The starting design is a 66-residue minibinder that rests two helices and their connecting loop against bacterial alkyl hydroperoxide reductase AhpD.

Target sequence: MSLDDIKARIPEELRDIRLNLSTVLTEEGAADLSLQQIYGIALASVYALKNTELTSEMLKMVAEYLQPNEIAAAKSAATIMAMNNVYYRFVHLVSDQSFAALPAKLRMNVLANPGVSKMDFELSCLAVSAINGCGMCMDAHMAELLKAGVSKLAIQSAIRIAAVMHASAVAIT

Starting binder sequence: SLEKIKELKEQLKEAKRNLKIMIEEIKENGADGPDQYMQYQRAQDYYAYLKQKLKEEKEKEKRKQQ

Binder helix 1 follows the target from Ala101 to Met108, a stretch that is mostly loop. Helix 2 begins against the target helices bearing Asn84, Tyr88 and His141, then extends toward target Gln97. Each candidate is compared with the parent, the best design so far. All structures and outcomes are computed, through assessment of a predicted interface, and none is measured.

## Candidate 1: position 22

With p.Met22Val, the binder is predicted to bind more loosely than the parent. In helix 1, Met22 lies across target Ala101, Leu102 and Pro103. The variant cannot be placed reliably, but a short, branched valine plausibly lacks the reach to cover this patch.

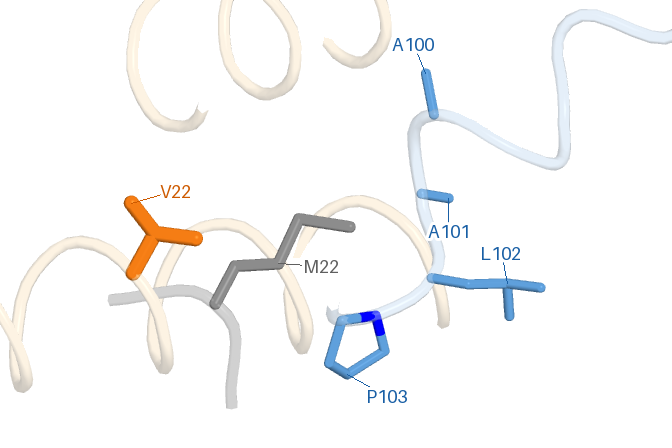
The p.Met22Val swap, with the old side chain gray, the new one orange, and target Ala101, Leu102 and Pro103 blue. Here and below, any dashes link polar atoms that lie close in one sampled model; the text follows the consensus of the predictions, so the two can differ.

## Candidate 2: position 38

The p.Met38Tyr swap brings a predicted loss of affinity. Met38, in helix 2, fits against target Met136, Asp139 and Ala140. The tyrosine's contacts are uncertain; its rigid ring may follow this surface less well than flexible methionine.

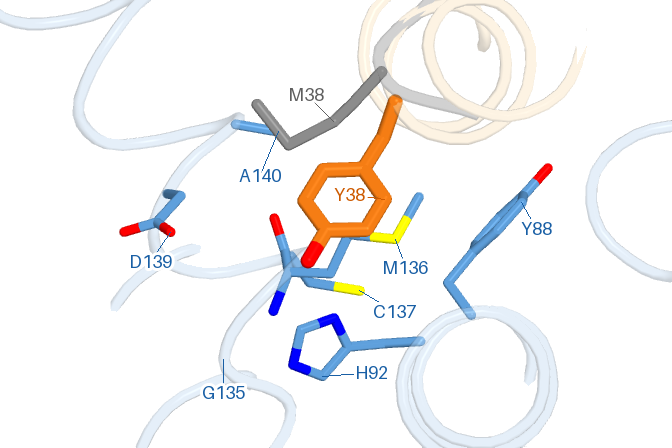
The p.Met38Tyr variant overlaid on the parent's pose, near target Met136, Asp139 and Ala140.

## Candidate 3: position 35

The p.Asp35His mutant is expected to bind less avidly than the parent. Early in helix 2, Asp35 hydrogen-bonds to target Asn84 and His141 while touching Tyr88 and Cys137. No dependable pose emerges for the mutant, whose larger ring may not fit where the compact carboxylate does.

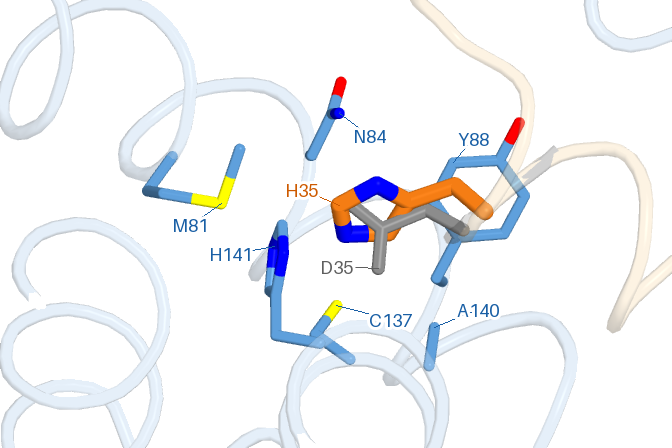
The p.Asp35His swap among target Asn84, Tyr88, Cys137 and His141.

## Candidate 4: positions 22, 34 and 38

With p.Met22Val, p.Pro34Tyr and p.Met38Trp, computed affinity comes out behind the parent's. Besides both interface methionines, this candidate replaces the proline that opens helix 2 against target Glu122, Ala140, His141 and Glu144. The aromatic rings may crowd the site, but the pose is unresolved, and p.Met22Val is already unfavorable alone.

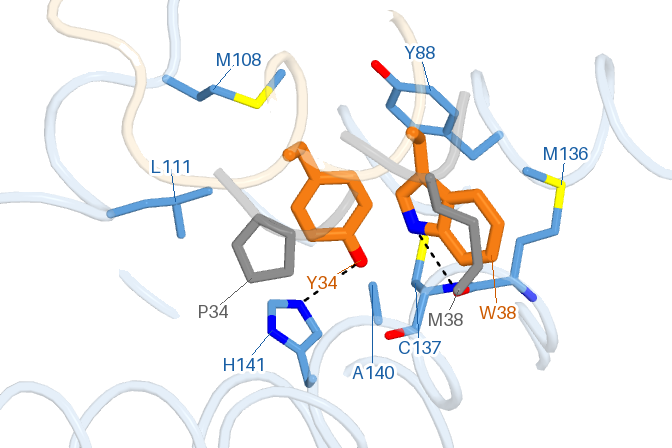
The p.Pro34Tyr and p.Met38Trp swaps beside target Met136, Ala140 and His141.

## Candidate 5: position 15

With p.Ala15Val, binding is expected to increase greatly over the parent. Ala15, in helix 1, has no consistent contact with the target, whereas valine reaches target Ala101. Its added methyl groups probably extend the nonpolar patch that binder Met22 and Ala43 form around that residue. The swap is carried forward.

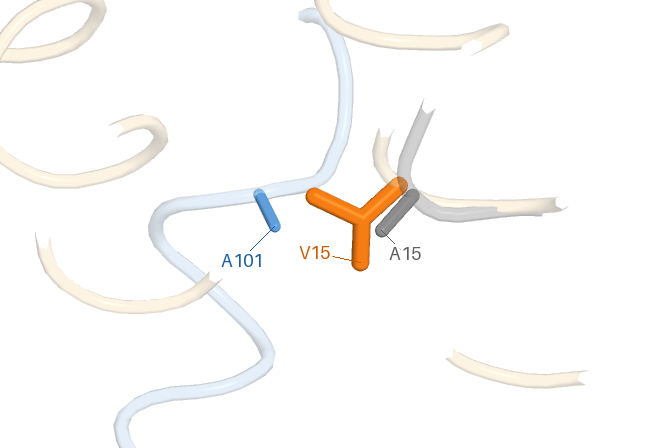
The p.Ala15Val swap next to target Ala101.

## Candidate 6: positions 18, 29 and 35

Predicted binding with p.Asn18Phe, p.Asn29Thr and p.Asp35Thr holds at about the parent's level. In helix 1, Phe18 trades a hydrogen bond to the target's Ala101 backbone for packing along Ala101 to Pro103. Thr29 exchanges packing against target Met108 for a backbone hydrogen bond to it and contact with Lys105 and Leu106. Thr35 keeps the bond to target Asn84 but loses His141.

Elsewhere, binder Gln39 gains a hydrogen bond to target Tyr88, while binder Ile21 and Met22 lose packing. Gains and losses may cancel, and the parent stays.

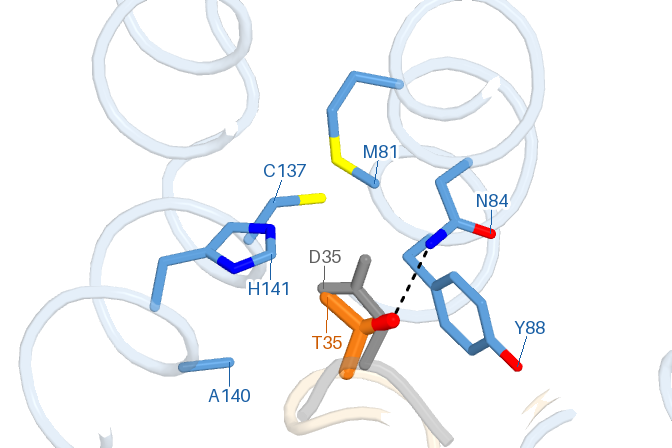
The p.Asp35Thr swap with target Asn84, Tyr88, Cys137 and His141.

## Candidate 7: positions 11, 33 and 36

The binder carrying p.Gln11Glu, p.Gly33Ala and p.Gln36Leu is predicted to bind more tightly than the parent. Position 11 in helix 1, previously without a stable contact, now grazes target Ser98. In the binder loop, Gly33 only brushes target Leu111, whereas alanine rests on Met108. Leu36, in helix 2, retains glutamine's contact with target Met108 using a nonpolar side chain.

Better hydrophobic cover of that methionine is a plausible cause, although no swap is tested alone. All three are carried forward.

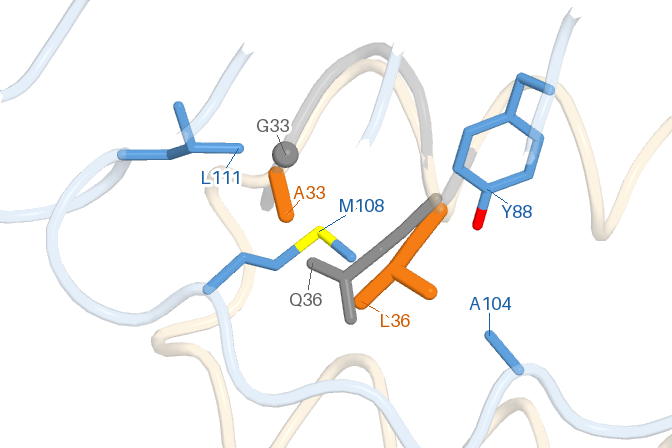
The p.Gln36Leu and p.Gly33Ala swaps near target Met108 and Leu111.

## Candidate 8: position 33

The p.Ala33Ser swap leaves predicted affinity about unchanged. Serine meets target Met108 as alanine does, suggesting that this loop position tolerates a hydroxyl on a small side chain. The parent keeps alanine.

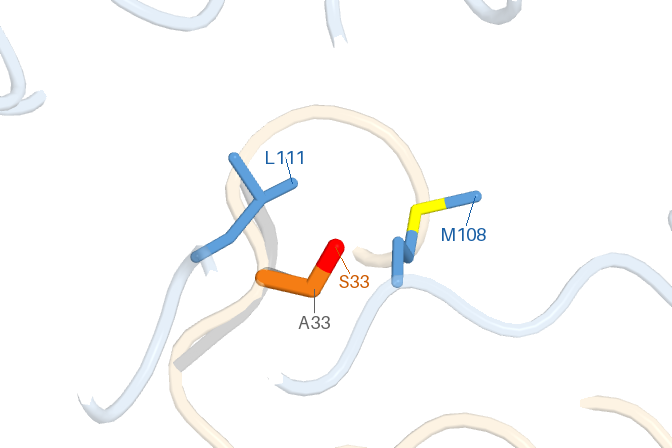
The p.Ala33Ser swap beside target Met108 and Leu111.

## Candidate 9: position 43

The p.Ala43Ile mutant is expected to bind far less avidly than the parent. Ala43, in helix 2, sits directly against target Ala101. The mutant has no reliable placement, possibly because a branched side chain holds the helix away from the target.

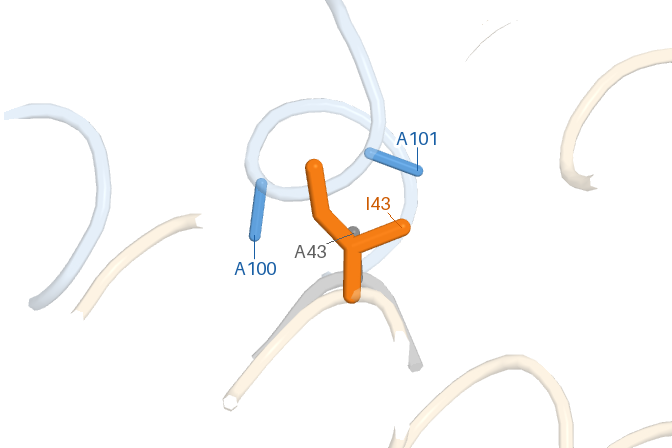
The p.Ala43Ile swap facing target Ala100 and Ala101.

## Candidate 10: position 43

The modelled affinity of p.Ala43Trp comes out far behind the parent's. Alanine's contact with target Ala101 again gives way to an uncertain pose. Isoleucine and tryptophan are both hydrophobic but differ in shape, so excess size is the likeliest shared problem.

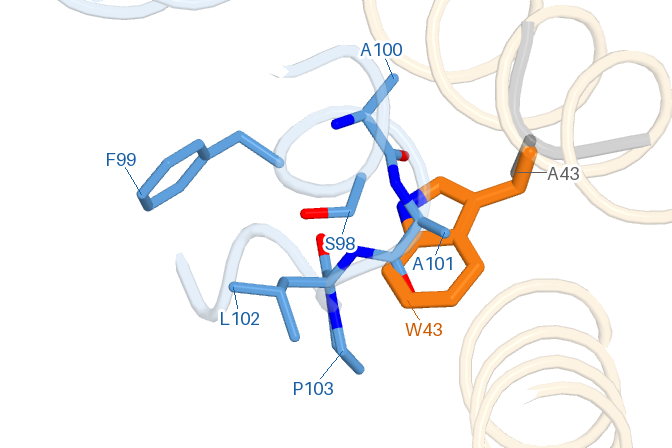
The p.Ala43Trp variant overlaid on the parent's pose, alongside target Ser98 through Pro103.

## Candidate 11: position 34

With p.Pro34Arg, binding is expected to decrease sharply relative to the parent. Arginine forms salt bridges with target Glu122 and Glu144 but gives up proline's packing against Ala140 and His141. Binder Asp32 also loses its backbone hydrogen bond with target Lys118, and binder Asp35 its packing against target His141. The new charge pairs apparently cannot replace a compact, rigid residue that seats the start of helix 2.

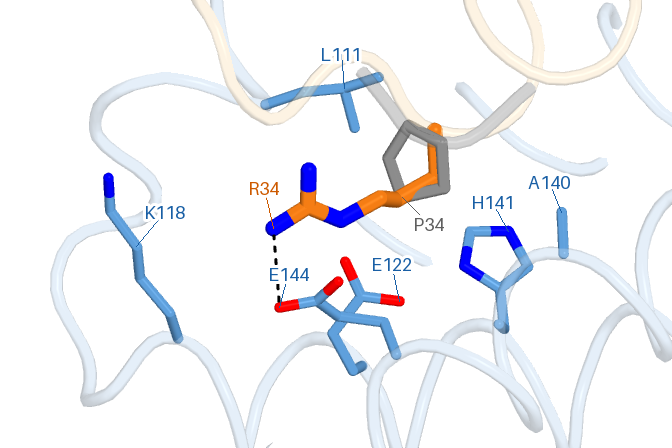
The p.Pro34Arg swap among target Glu122, Ala140, His141 and Glu144.

## Candidate 12: position 25

Predicted binding with p.Glu25Tyr worsens greatly. Glu25, in helix 1, lies against target Pro103 and hydrogen-bonds to the backbone of Ala104 and Lys105. A carboxylate suits backbone NH groups, and a bulky phenol probably cannot reproduce that arrangement, though its actual placement is uncertain.

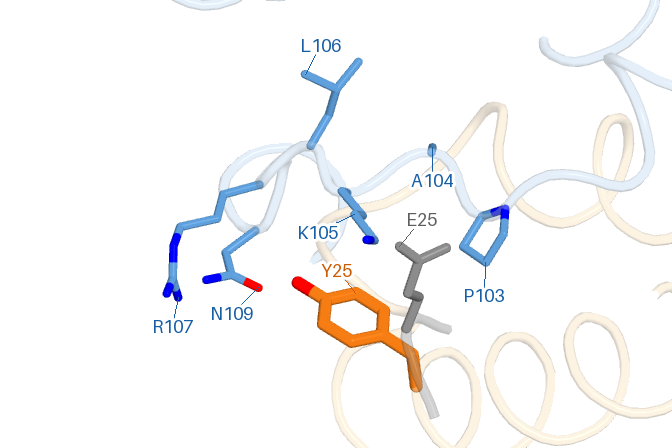
The p.Glu25Tyr variant overlaid on the parent's pose, near target Pro103, Ala104 and Lys105.

## Candidate 13: position 25

With p.Glu25Arg, the binder is predicted to bind much more loosely than the parent. No trustworthy pose replaces glutamate's hold on the target backbone at Ala104 and Lys105. Arginine's side chain donates hydrogen bonds, so this result and the tyrosine one both suggest that the target loop needs a strong acceptor.

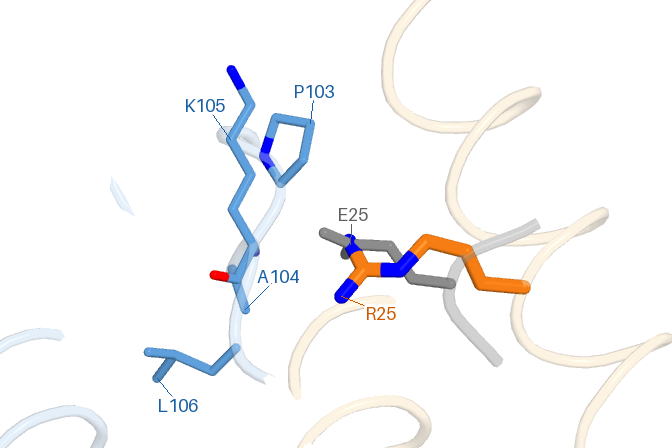
The p.Glu25Arg variant overlaid on the parent's pose, beside target Pro103 through Leu106.

## Candidate 14: position 49

The p.Tyr49Lys swap brings a predicted gain in affinity. Tyr49, farther along helix 2, makes no lasting target contact, while lysine hydrogen-bonds to target Gln97. A flexible chain ending in a donor probably suits this polar edge of the site. The swap is carried forward.

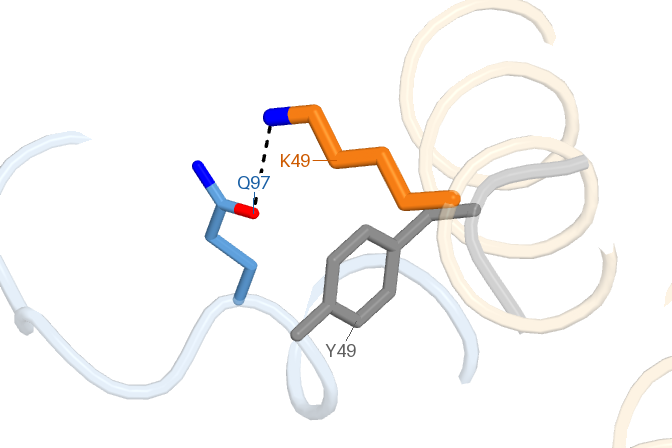
The p.Tyr49Lys swap next to target Gln97.

## Candidate 15: positions 35, 36 and 39

The mutant combining p.Asp35Gln, p.Leu36Val and p.Gln39Val is expected to bind far less avidly than the parent. In helix 2, Gln35 keeps the hydrogen bond to target His141 but loses the one to Asn84, and Val36 still touches target Met108. Val39 lies against target Tyr88, Val91, Ala100 and Met136, but cannot make glutamine's hydrogen bonds to Tyr88 and the backbone of Ala100 and Leu102. The thinner polar network may explain the result, although the swaps' effects cannot be separated.

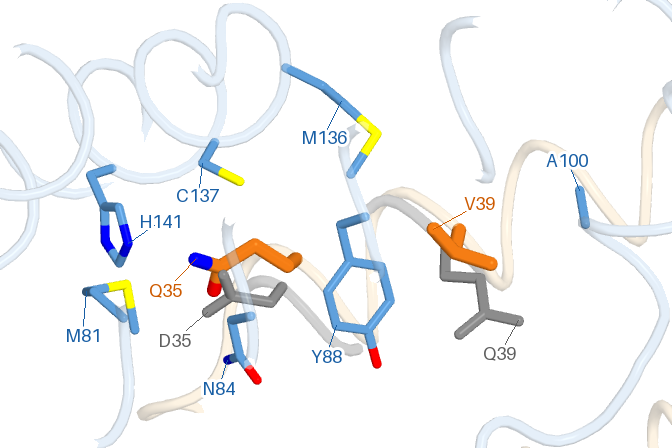
The p.Asp35Gln and p.Gln39Val swaps among target Asn84, Tyr88, Ala100 and His141.

## Candidate 16: positions 21, 33 and 34

With p.Ile21Lys, p.Ala33Glu and p.Pro34Asn, computed affinity comes out far behind the parent's. Lys21, in helix 1, preserves the contact with target Pro103. Glu33 loses alanine's packing against target Met108 and Leu111, and Asn34 only skims target Glu144, leaving Ala140 and His141. Binder Asp32 also loses its salt bridge and backbone hydrogen bond with target Lys118. Together, the swaps appear to unseat the binder loop.

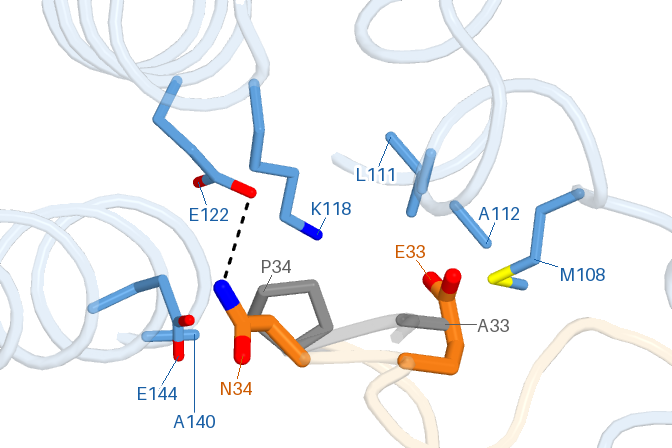
The p.Pro34Asn and p.Ala33Glu swaps near target Met108, Leu111, Ala140 and Glu144.

## The final design and what the target favors

The best design is candidate 14, which carries p.Gln11Glu, p.Ala15Val, p.Gly33Ala, p.Gln36Leu and p.Tyr49Lys. Its interface is modelled with confidence, and its predicted binding is far better than the starting design's.

Final binder sequence: SLEKIKELKEELKEVKRNLKIMIEEIKENGADAPDLYMQYQRAQDYYAKLKQKLKEEKEKEKRKQQ

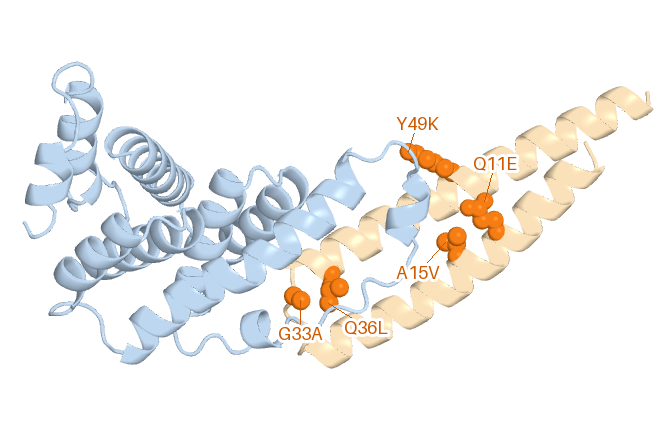
The final complex, with the target pale blue, the binder pale orange and the side chains that differ from the start as orange spheres.

The predictions favor closely sized nonpolar side chains on three target patches. Binder Val15, Met22 and Ala43 surround target Ala101; binder Leu36 and a small residue at 33, alanine or serine, meet target Met108; and binder Pro34 and Met38 cover the helix around target Ala140.

They also favor specific polar partners: binder Glu25 for the target loop backbone, binder Asp35 for target Asn84 and His141, and binder Lys49 for target Gln97. The hydrogen bonds of binder Gln39 and the pairing of binder Asp32 with target Lys118 appear worth keeping, though neither is tested in isolation. Threonine at 35 is tolerated in the one combination tried.

In the binder, the predictions argue against bulk at 43, a short valine at 22, aromatic rings at 38, histidine at 35, and replacing Glu25 or Pro34, even where the replacement offers new salt bridges.